# Fitting a nanobody to the toxin HicA

The starting design was a 116-residue nanobody modelled against the toxin HicA from Eubacteriales. Every structure and binding verdict here came from computation rather than experiment.

Target sequence: MSTFIKFLLRLCRGPISNDISFDDMSRFLKSIGCSMRKKSGGSHRHFKHPDYEKTITLMENTAIRRYQINDVRELLEHLDMCPEEEE

Starting nanobody: QVQLVESGGGLVRTGGSLRLSCAASGSDVRSSNMKWYRQAPGLQREWIATIYPRDGVLYASSVEGRFTGSRENEETVYLYLNNLEPEDTAVYYCEVRDVRRKLTYWGQGTQVTVSS

The predicted pose of the binder on its target:
Amino acid sequence: MSTFIKFLLRLCRGPISNDISFDDMSRFLKSIGCSMRKKSGGSHRHFKHPDYEKTITLMENTAIRRYQINDVRELLEHLDMCPEEEE
Amino acid sequence: QVQLVESGGGLVRTGGSLRLSCAASGSDVRSSNMKWYRQAPGLQREWIATIYPRDGVLYASSVEGRFTGSRENEETVYLYLNNLEPEDTAVYYCEVRDVRRKLTYWGQGTQVTVSS
């Protein structure tokens, strides 16, 4: 099972993890077609997907929070990337 | 507008192999997820694999280890069916979703028949 599939499944299924780094999430979001923008000098980083109206905002140099994982899960469901229920 | 054409089905004996293909036409499906489903007579349509645009294939547990999906290019995917059993007899469909237009496209299906 590829690193991409393992990461995707962590985001789509199961309990929300506390150990996802900004770098890992950033790499994943870029791999699915998001572009990153930096609007100010702070730690905020904004990710946009061309097929999704909402912006995903993450904090550089911090662990990804539960609400941010939920925001990414919503994006993945919108993109039809999460498998249907039942393994 | 998107058109999907499956091919490669046929009649094979138990233990045999087939390669299915799905060719998509239409610029709106480039870099889209492409999914394989199957439907046996009298049963609900069953998801069997998702082929992601860049990396990886996710399989249903019922076919993991026997079926292999791959992407040839942005328009064409394959599904390799190995160690076929009579229970794999079904019409196999590919599906792509245009998420911007909220449209789902299906191919016509290709019949796979596995004899004892």
């Amino acid at each position: 099972m590829s690193t991409f599939i393992k990461f995707l499944l962590r985001l789509c299924r199961g309990p929300i993890s506390n150990d996802i780094s900004f770098d890992d999430m950033s790499r994943f979001l870029k791999s699915i077609g998001c572009s990153m923008r930096k609007k100010s000098g702070g730690s905020h980083r904004h990710f946009k997907h061309p097929d999704y109206e909402k912006t995903i905002t993450l904090m550089e140099n911090t662990a990804i929070r539960r609400y941010q994982i939920n925001d990414v899960r919503e994006l993945l469901e919108h993109l039809d990337m999460c498998p249907e229920e039942e393994e | 507008q998107v058109q999907l054409v499956e091919s490669g089905g046929g009649l094979v004996r138990t233990g045999g192999s087939l390669r299915l293909s799905c060719a998509a036409s239409g610029s709106d499906v480039r870099s889209s997820n492409m999914k394989w489903y199957r439907q046996a007579p009298g049963l609900q349509r069953e998801w069997i694999a998702t082929i992601y645009p860049r990396d990886g294939v996710l399989y249903a547990s019922s076919v993991e280890g026997r079926f292999t999906g791959s992407r040839e290019n942005e328009e064409t995917v394959y599904l390799y069916l190995n160690n076929l059993e009579p229970e794999d007899t079904a019409v196999y469909y590919c599906e792509v979703r245009d998420v911007r237009r909220k449209l789902t496209y299906w191919g016509q299906g290709t019949q796979v028949t596995v004899s004892s």

Residues are numbered sequentially along each chain, not by an antibody scheme, and belong to the binder unless marked as the target's.

All three binding loops met HicA. In CDR2, Y52 lay against target F4, I5, L8 and M81, while L58 covered target I5, L9 and P83. In CDR1, N33 hydrogen-bonded to the backbone of target L79 and D80, and K35 formed a salt bridge with target D80. In CDR3, R97 rested on target D80, V99 touched target D51 and L79, and R100 paired with target D51. This nanobody was the first working design, the best so far, on which each candidate was built.

## 1. Y52N + V99A

Besides its hydrophobic contacts, Y52 hydrogen-bonded to the backbone of target M81; V99 sat against target D51 and L79. With these replacements, interaction was predicted to be strongly disfavoured, and neither was kept. No reliable pose emerged. Lost nonpolar surface was a plausible cause, at either position.

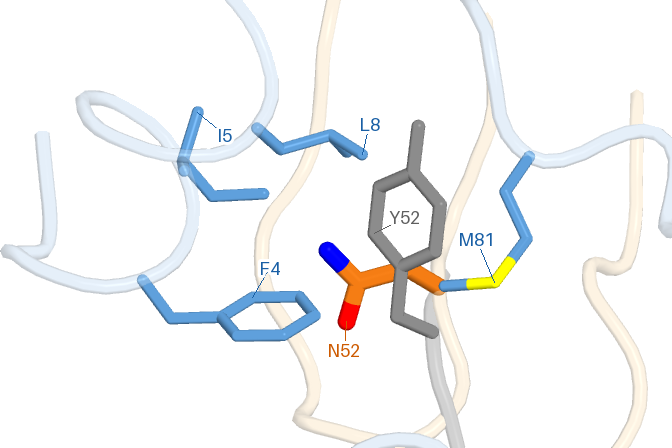
Y52N beside target F4, I5, L8 and M81, with the old side chain gray, the new one orange and target residues blue. Here and below, any dashes link polar atoms that lie close in one sampled model; some don't hold up in repeat predictions, and the text doesn't count them.

## 2. G56K + V57A

In CDR2, G56 grazed target S2 and I5, and V57 grazed target I5. Against the working design, predicted binding was judged about equivalent, so the candidate was set aside. K56 reached target F4 and I5, and contacts appeared elsewhere, but touching more of the target brought no clear gain.

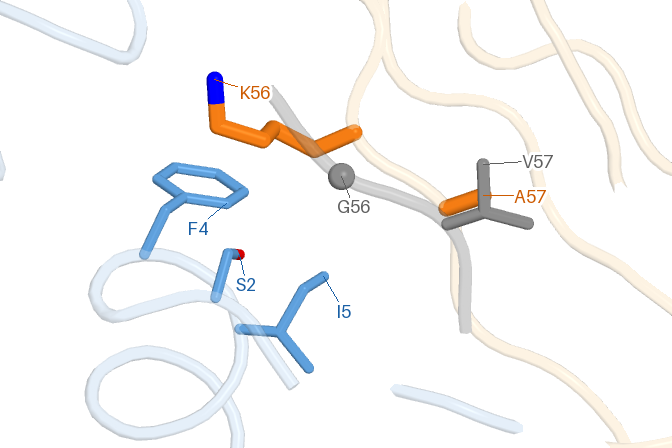
G56K + V57A near target S2, F4 and I5.

## 3. K35R + L58Y

K35 paired with target D80, and L58 covered target I5, L9 and P83. The replacements yielded a tighter predicted binder, which became the working design. R35 hydrogen-bonded to the backbone of target D80 and formed a salt bridge with target E84, while R97 gained one with target D80. Y58 kept the leucine's contacts and added a hydrogen bond to target R13. Better pairing with the acidic loop may have helped, though neither replacement was tested alone.

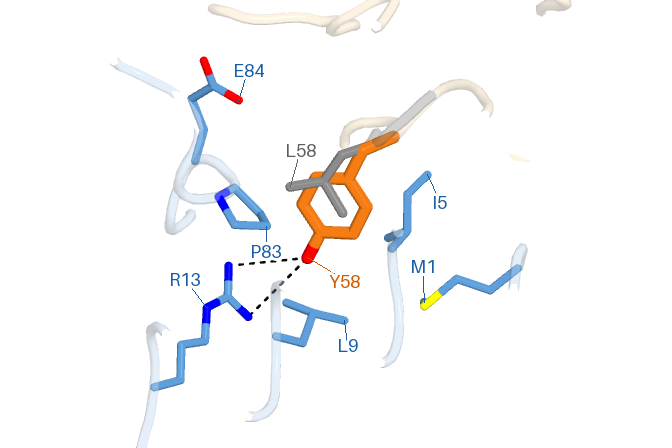
L58Y among target I5, L9, R13 and P83.

## 4. Y52L + D55N

Y52 spanned the hydrophobic patch of target F4, I5, L8 and M81, whereas D55 only brushed target S2 and F4. Modelled interaction was strongly disfavoured, and the working design stood. L52 retained only target M81, while N55 met target F4. Leucine was greasy enough, but probably lacked the ring's reach and the hydroxyl's hydrogen bond.

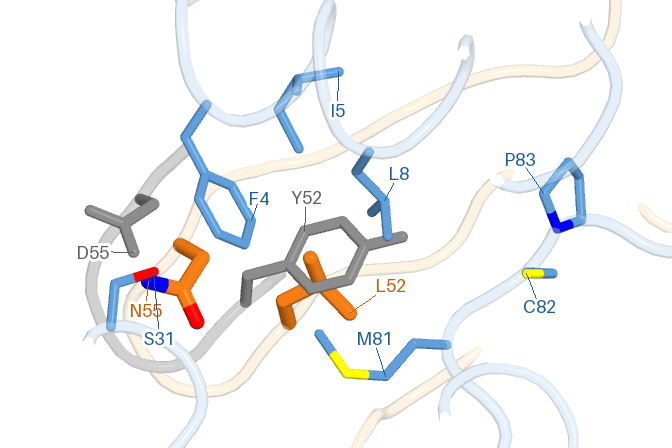
Y52L + D55N beside target F4, I5, L8 and M81.

## 5. N33D + R97K

N33 hydrogen-bonded to the backbone of target D80, and R97 paired with that residue's charge. Predicted binding was judged far worse, and both replacements were dropped. There was no trustworthy pose to inspect. An aspartate so near target D80 may have been repelled, and lysine may have stood in poorly for arginine's broad, flat tip.

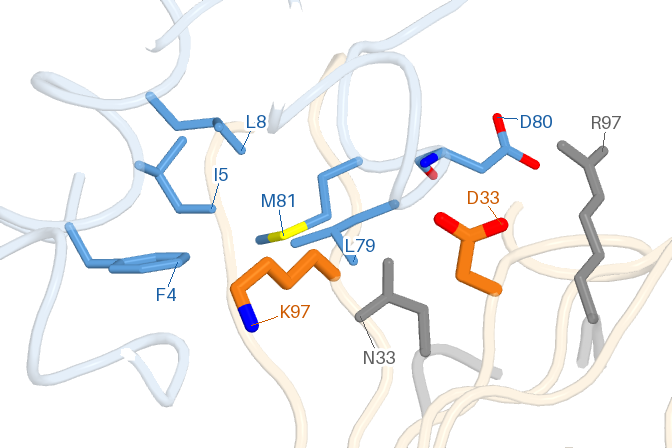
N33D + R97K with target L79, D80 and M81.

## 6. G56A + V99P

G56 scarcely reached target I5, and V99 rested on target L79. This pair yielded a tighter binder in the model and was carried forward. A56 nestled against target F4 and I5, and P99 spread across target D51, H78 and L79, although Y58 lost its bond to target R13. Both replacements added packing and restricted backbone motion, so either could have supplied the gain.

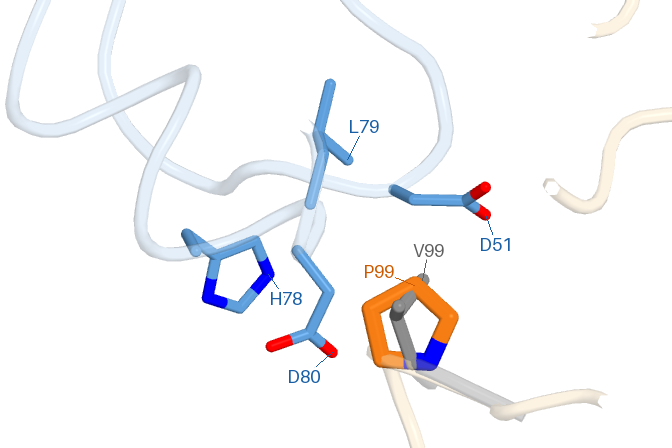
V99P beside target D51, H78, L79 and D80.

## 7. N33G + Y52D

N33 held the backbone of target D80, and Y52 covered the target's hydrophobic patch. Interaction was expected to be heavily disfavoured, so the candidate was discarded. The model could not place it with confidence. Burying a carboxylate among nonpolar side chains is costly, which offered a likely reason, though glycine may also have loosened CDR1.

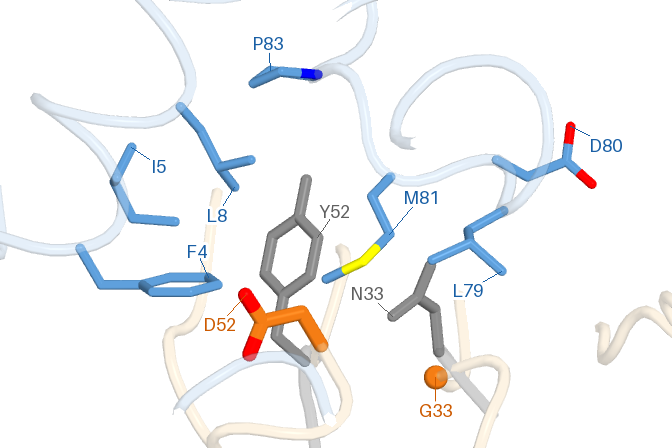
N33G + Y52D laid onto the earlier design's pose, near target F4, I5, L8, D80 and M81.

## 8. R35T + R97H

R35 engaged target E84 and the backbone of target D80, while R97 formed a salt bridge with target D80. Computed binding was judged far worse, and the arginines stayed. T35 made no lasting contact, and H97 touched target D80 without a salt bridge. Binder E95 now lay near that same acid, suggesting that the lost positive charges had also offset a repulsion.

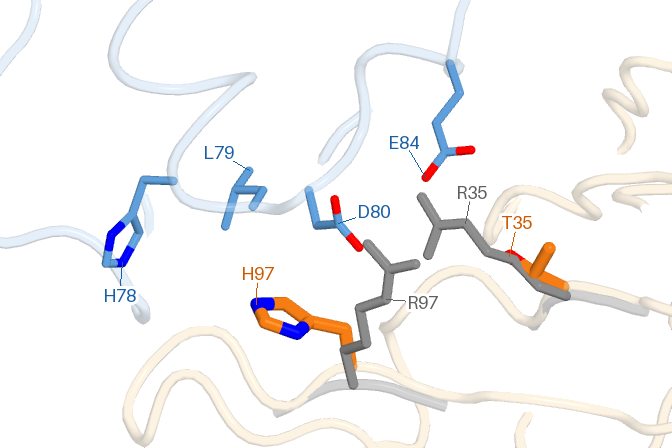
R35T + R97H with target H78, L79, D80 and E84.

## 9. P99H + R100I

P99 touched target D51, H78 and L79, and R100 formed a salt bridge with target D51. The replacements yielded a binder predicted to be roughly equivalent, and the working design was retained. H99 kept the proline's contacts and hydrogen-bonded to target D51, which I100 also touched. Salt bridges from positions 97 and 100 vanished, so they were apparently dispensable or compensated.

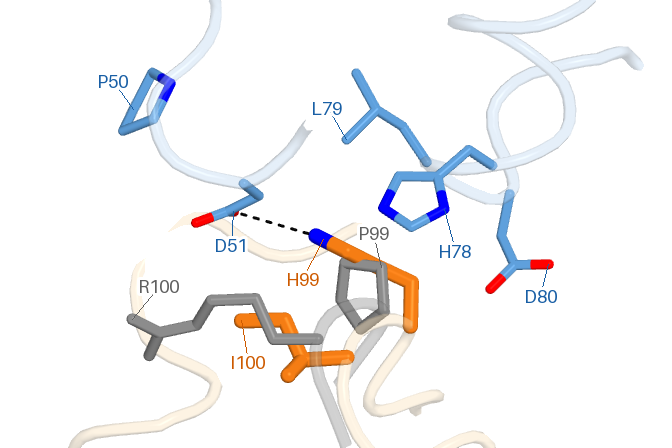
P99H + R100I near target P50, D51, H78 and L79.

## 10. S31D + Y52H

Binder S31, in CDR1, had no stable target contact; Y52 lay on target F4, I5, L8 and M81. Predicted interaction was sharply disfavoured, and neither replacement was adopted. No dependable pose was found. Histidine's smaller, more polar ring may have suited the patch poorly, but the added negative charge could also have hurt.

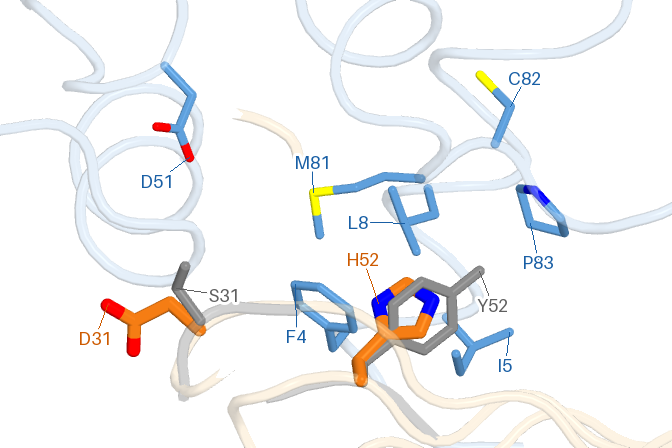
S31D + Y52H laid onto the earlier design's pose, with target F4, I5, L8, D51 and M81.

## 11. Y52F + Y58D

Y52 combined hydrophobic packing with a bond to the backbone of target M81, and Y58 touched target I5 and P83. Modelled binding was judged far worse, so both tyrosines remained. F52 preserved the packing but lacked the hydrogen bond, while D58 kept only target I5. The missing hydroxyl and a charge against nonpolar surface were both plausible causes.

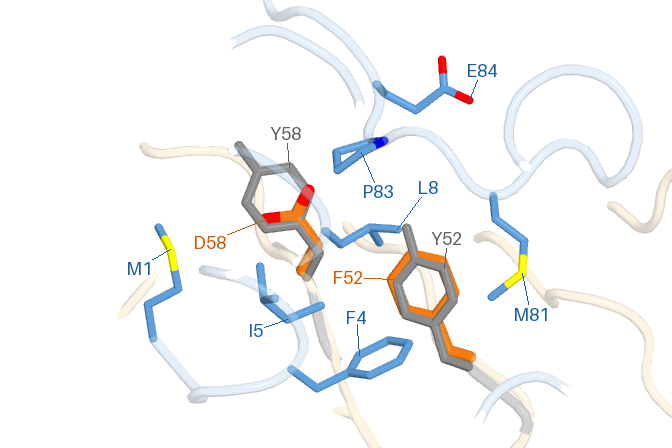
Y52F + Y58D among target F4, I5, L8, M81 and P83.

## 12. Y52W + V57I

Y52 occupied the target's hydrophobic patch, while V57 only skimmed target I5. The pair yielded a looser predicted binder and was not kept. W52 maintained the packing and the backbone bond to target M81 and added target P83, but P99 lost target H78. The larger ring may have shifted the fit, although the contacts did not clearly explain the decline.

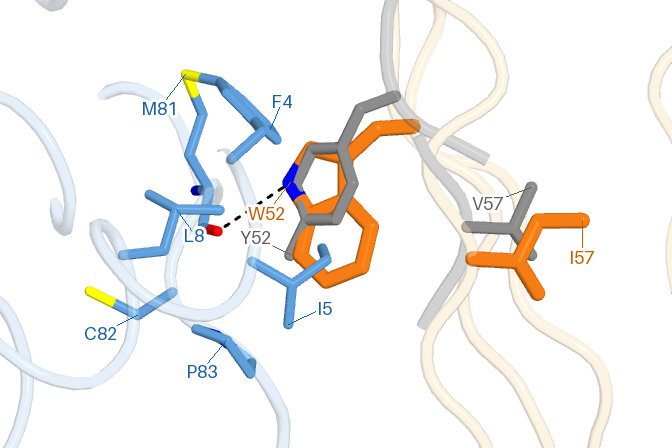
Y52W + V57I beside target F4, I5, L8, M81 and P83.

## 13. N33Y + T50K

N33 hydrogen-bonded to the backbone of target D80, and T50, in CDR2, to target E84. Computed interaction was strongly disfavoured, leaving the working design unchanged. Y33 lay against target D80 and M81, and K50 bonded to the backbone of target D80 and C82. However, R35 lost its backbone bond, and A56 and R97 lost packing. Two larger side chains may have crowded their neighbours.

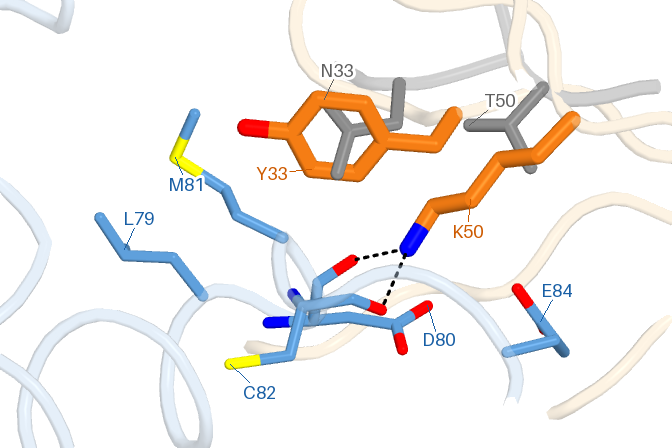
N33Y + T50K near target D80, M81, C82 and E84.

## 14. N33P + R54H

N33 bonded to the backbone of target D80, and R54, in CDR2, just reached target S31. Predicted binding was judged better, and this candidate became the working design. P33 traded the hydrogen bond for packing against target M81, while H54 settled on target S31 and bonded to its backbone. A compact, rigid proline, the new bond, or both could have accounted for the gain.

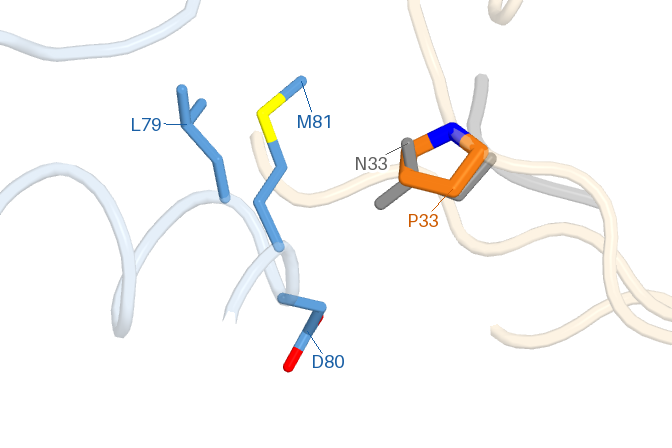
N33P beside target L79, D80 and M81.

## 15. S31T + R35F

Binder S31 brushed target M81, while R35 held target E84 and the backbone of target D80. The replacements yielded a far looser binder in the prediction and were rejected. T31 made only glancing contacts, and F35 hardly met either acid. Losing the salt bridge and hydrogen bond at position 35 was the likelier cause, as phenylalanine could supply neither.

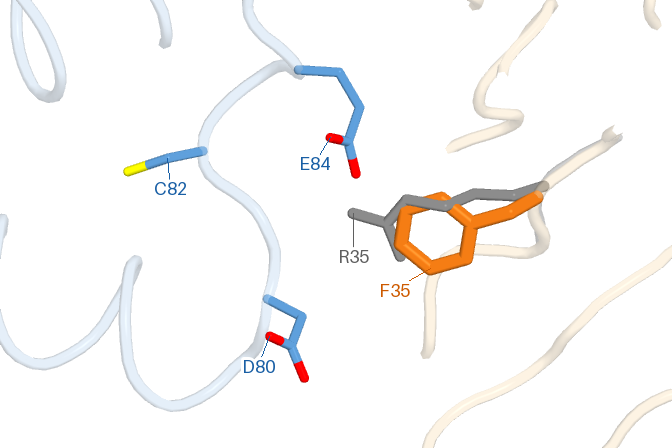
R35F with target D80, C82 and E84.

## 16. Y52F + R97Y

Y52 covered the hydrophobic patch and bonded to the backbone of target M81; R97 paired with target D80. Interaction was predicted to be greatly disfavoured, and the candidate was dropped. Its placement was too uncertain to read contacts. It lacked both a hydroxyl at 52 and a positive charge at 97, and their costs could not be separated.

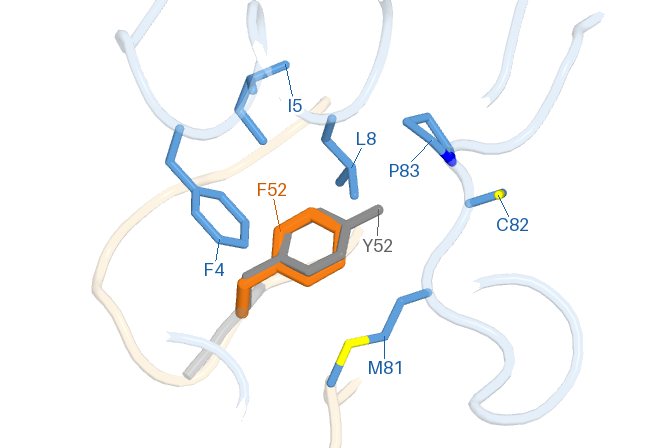
Y52F laid onto the earlier design's pose, beside target F4, I5, L8 and M81.

## 17. R97S + R100F

R97 lay against target D80 in a salt bridge, and R100 hydrogen-bonded to the backbone of target P50. Expected binding was judged far worse, and both arginines were retained. No convincing pose resulted. Since position 100 had tolerated isoleucine, suspicion fell more on the short serine at 97, though phenylalanine's bulk may have contributed.

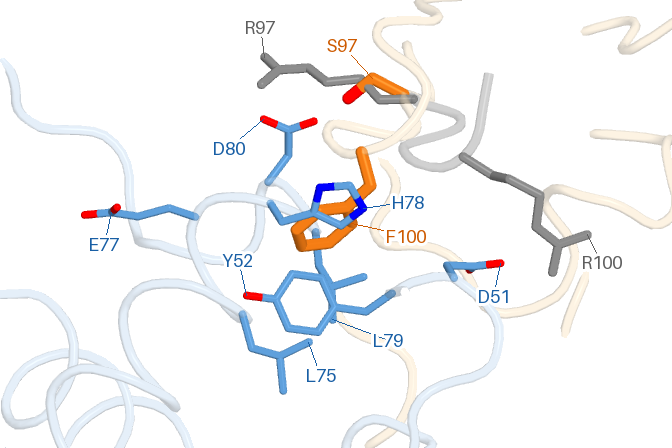
R97S + R100F laid onto the earlier design's pose, near target D51, H78, L79 and D80.

## 18. R35K + H54G

R35 engaged target D80 and E84, and H54 held target S31. This pair yielded a binder computed to be about equivalent, so the working design stood. K35 formed salt bridges with both acids, while G54 had no lasting contact. Lysine apparently served in place of arginine here, and the histidine's contact was either minor or compensated.

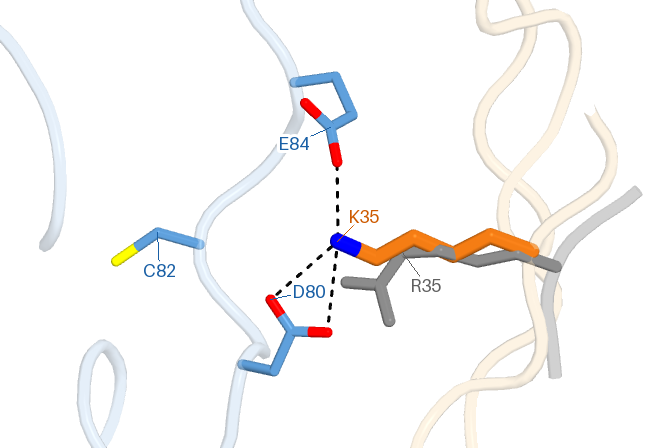
R35K with target D80, C82 and E84.

## 19. Y58D + R97Y

Y58 covered target I5, L9 and P83, and R97 paired with target D80. Modelled interaction was strongly disfavoured, and neither replacement was kept. D58 had no stable contact, and Y97 lay on target P83 instead of target D80. The candidate probably suffered from giving up both hydrophobic cover and a complementary charge.

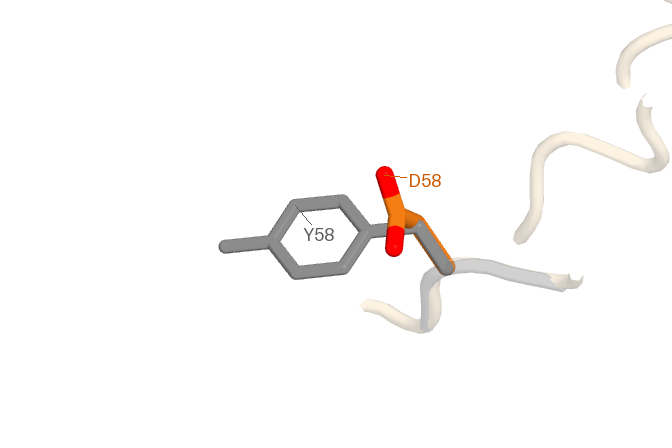
Y58D, with the old binder laid onto the new pose and no target residue close enough to be drawn.

## The final design and what HicA wants

The best design was candidate 14, carrying N33P + K35R + R54H + G56A + L58Y + V99P. It was predicted to bind far better than the start, with a confidently modelled interface.

Final nanobody: QVQLVESGGGLVRTGGSLRLSCAASGSDVRSSPMRWYRQAPGLQREWIATIYPHDAVYYASSVEGRFTGSRENEETVYLYLNNLEPEDTAVYYCEVRDPRRKLTYWGQGTQVTVSS

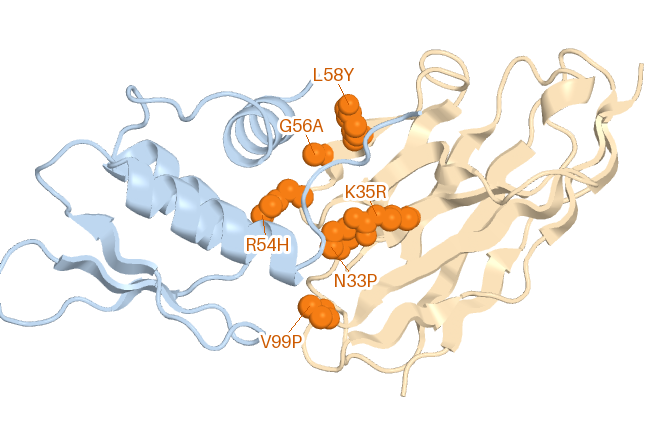
The whole final complex, with the target pale blue, the binder pale orange and side chains that differ from the start as orange spheres.

The predictions favoured aromatic cover for the target's hydrophobic surface. Y52 spanned target F4, I5, L8 and M81 while bonding to the backbone, and Y58 covered target I5, L9 and P83. Every candidate that replaced Y52 fared worse, although each carried a second replacement. The mildest loss came with tryptophan, which kept both the packing and the bond.

Opposite target D80 and E84, the predictions favoured positive charge: arginine or lysine at 35 and arginine at 97. W47, T50 and S61 added hydrogen bonds to target E84 or E86. Compact side chains suited the surrounding positions, with P33 on target M81, A56 on target F4 and I5, and P99 on target D51, H78 and L79. Positions 54, 56, 57, 99 and 100 tolerated some variety.

The changes to avoid, as far as paired replacements could show, were shrinking or charging position 52, placing aspartate at 33 or 58, removing the positive charge at 35 or 97, and enlarging 33 and 50 together.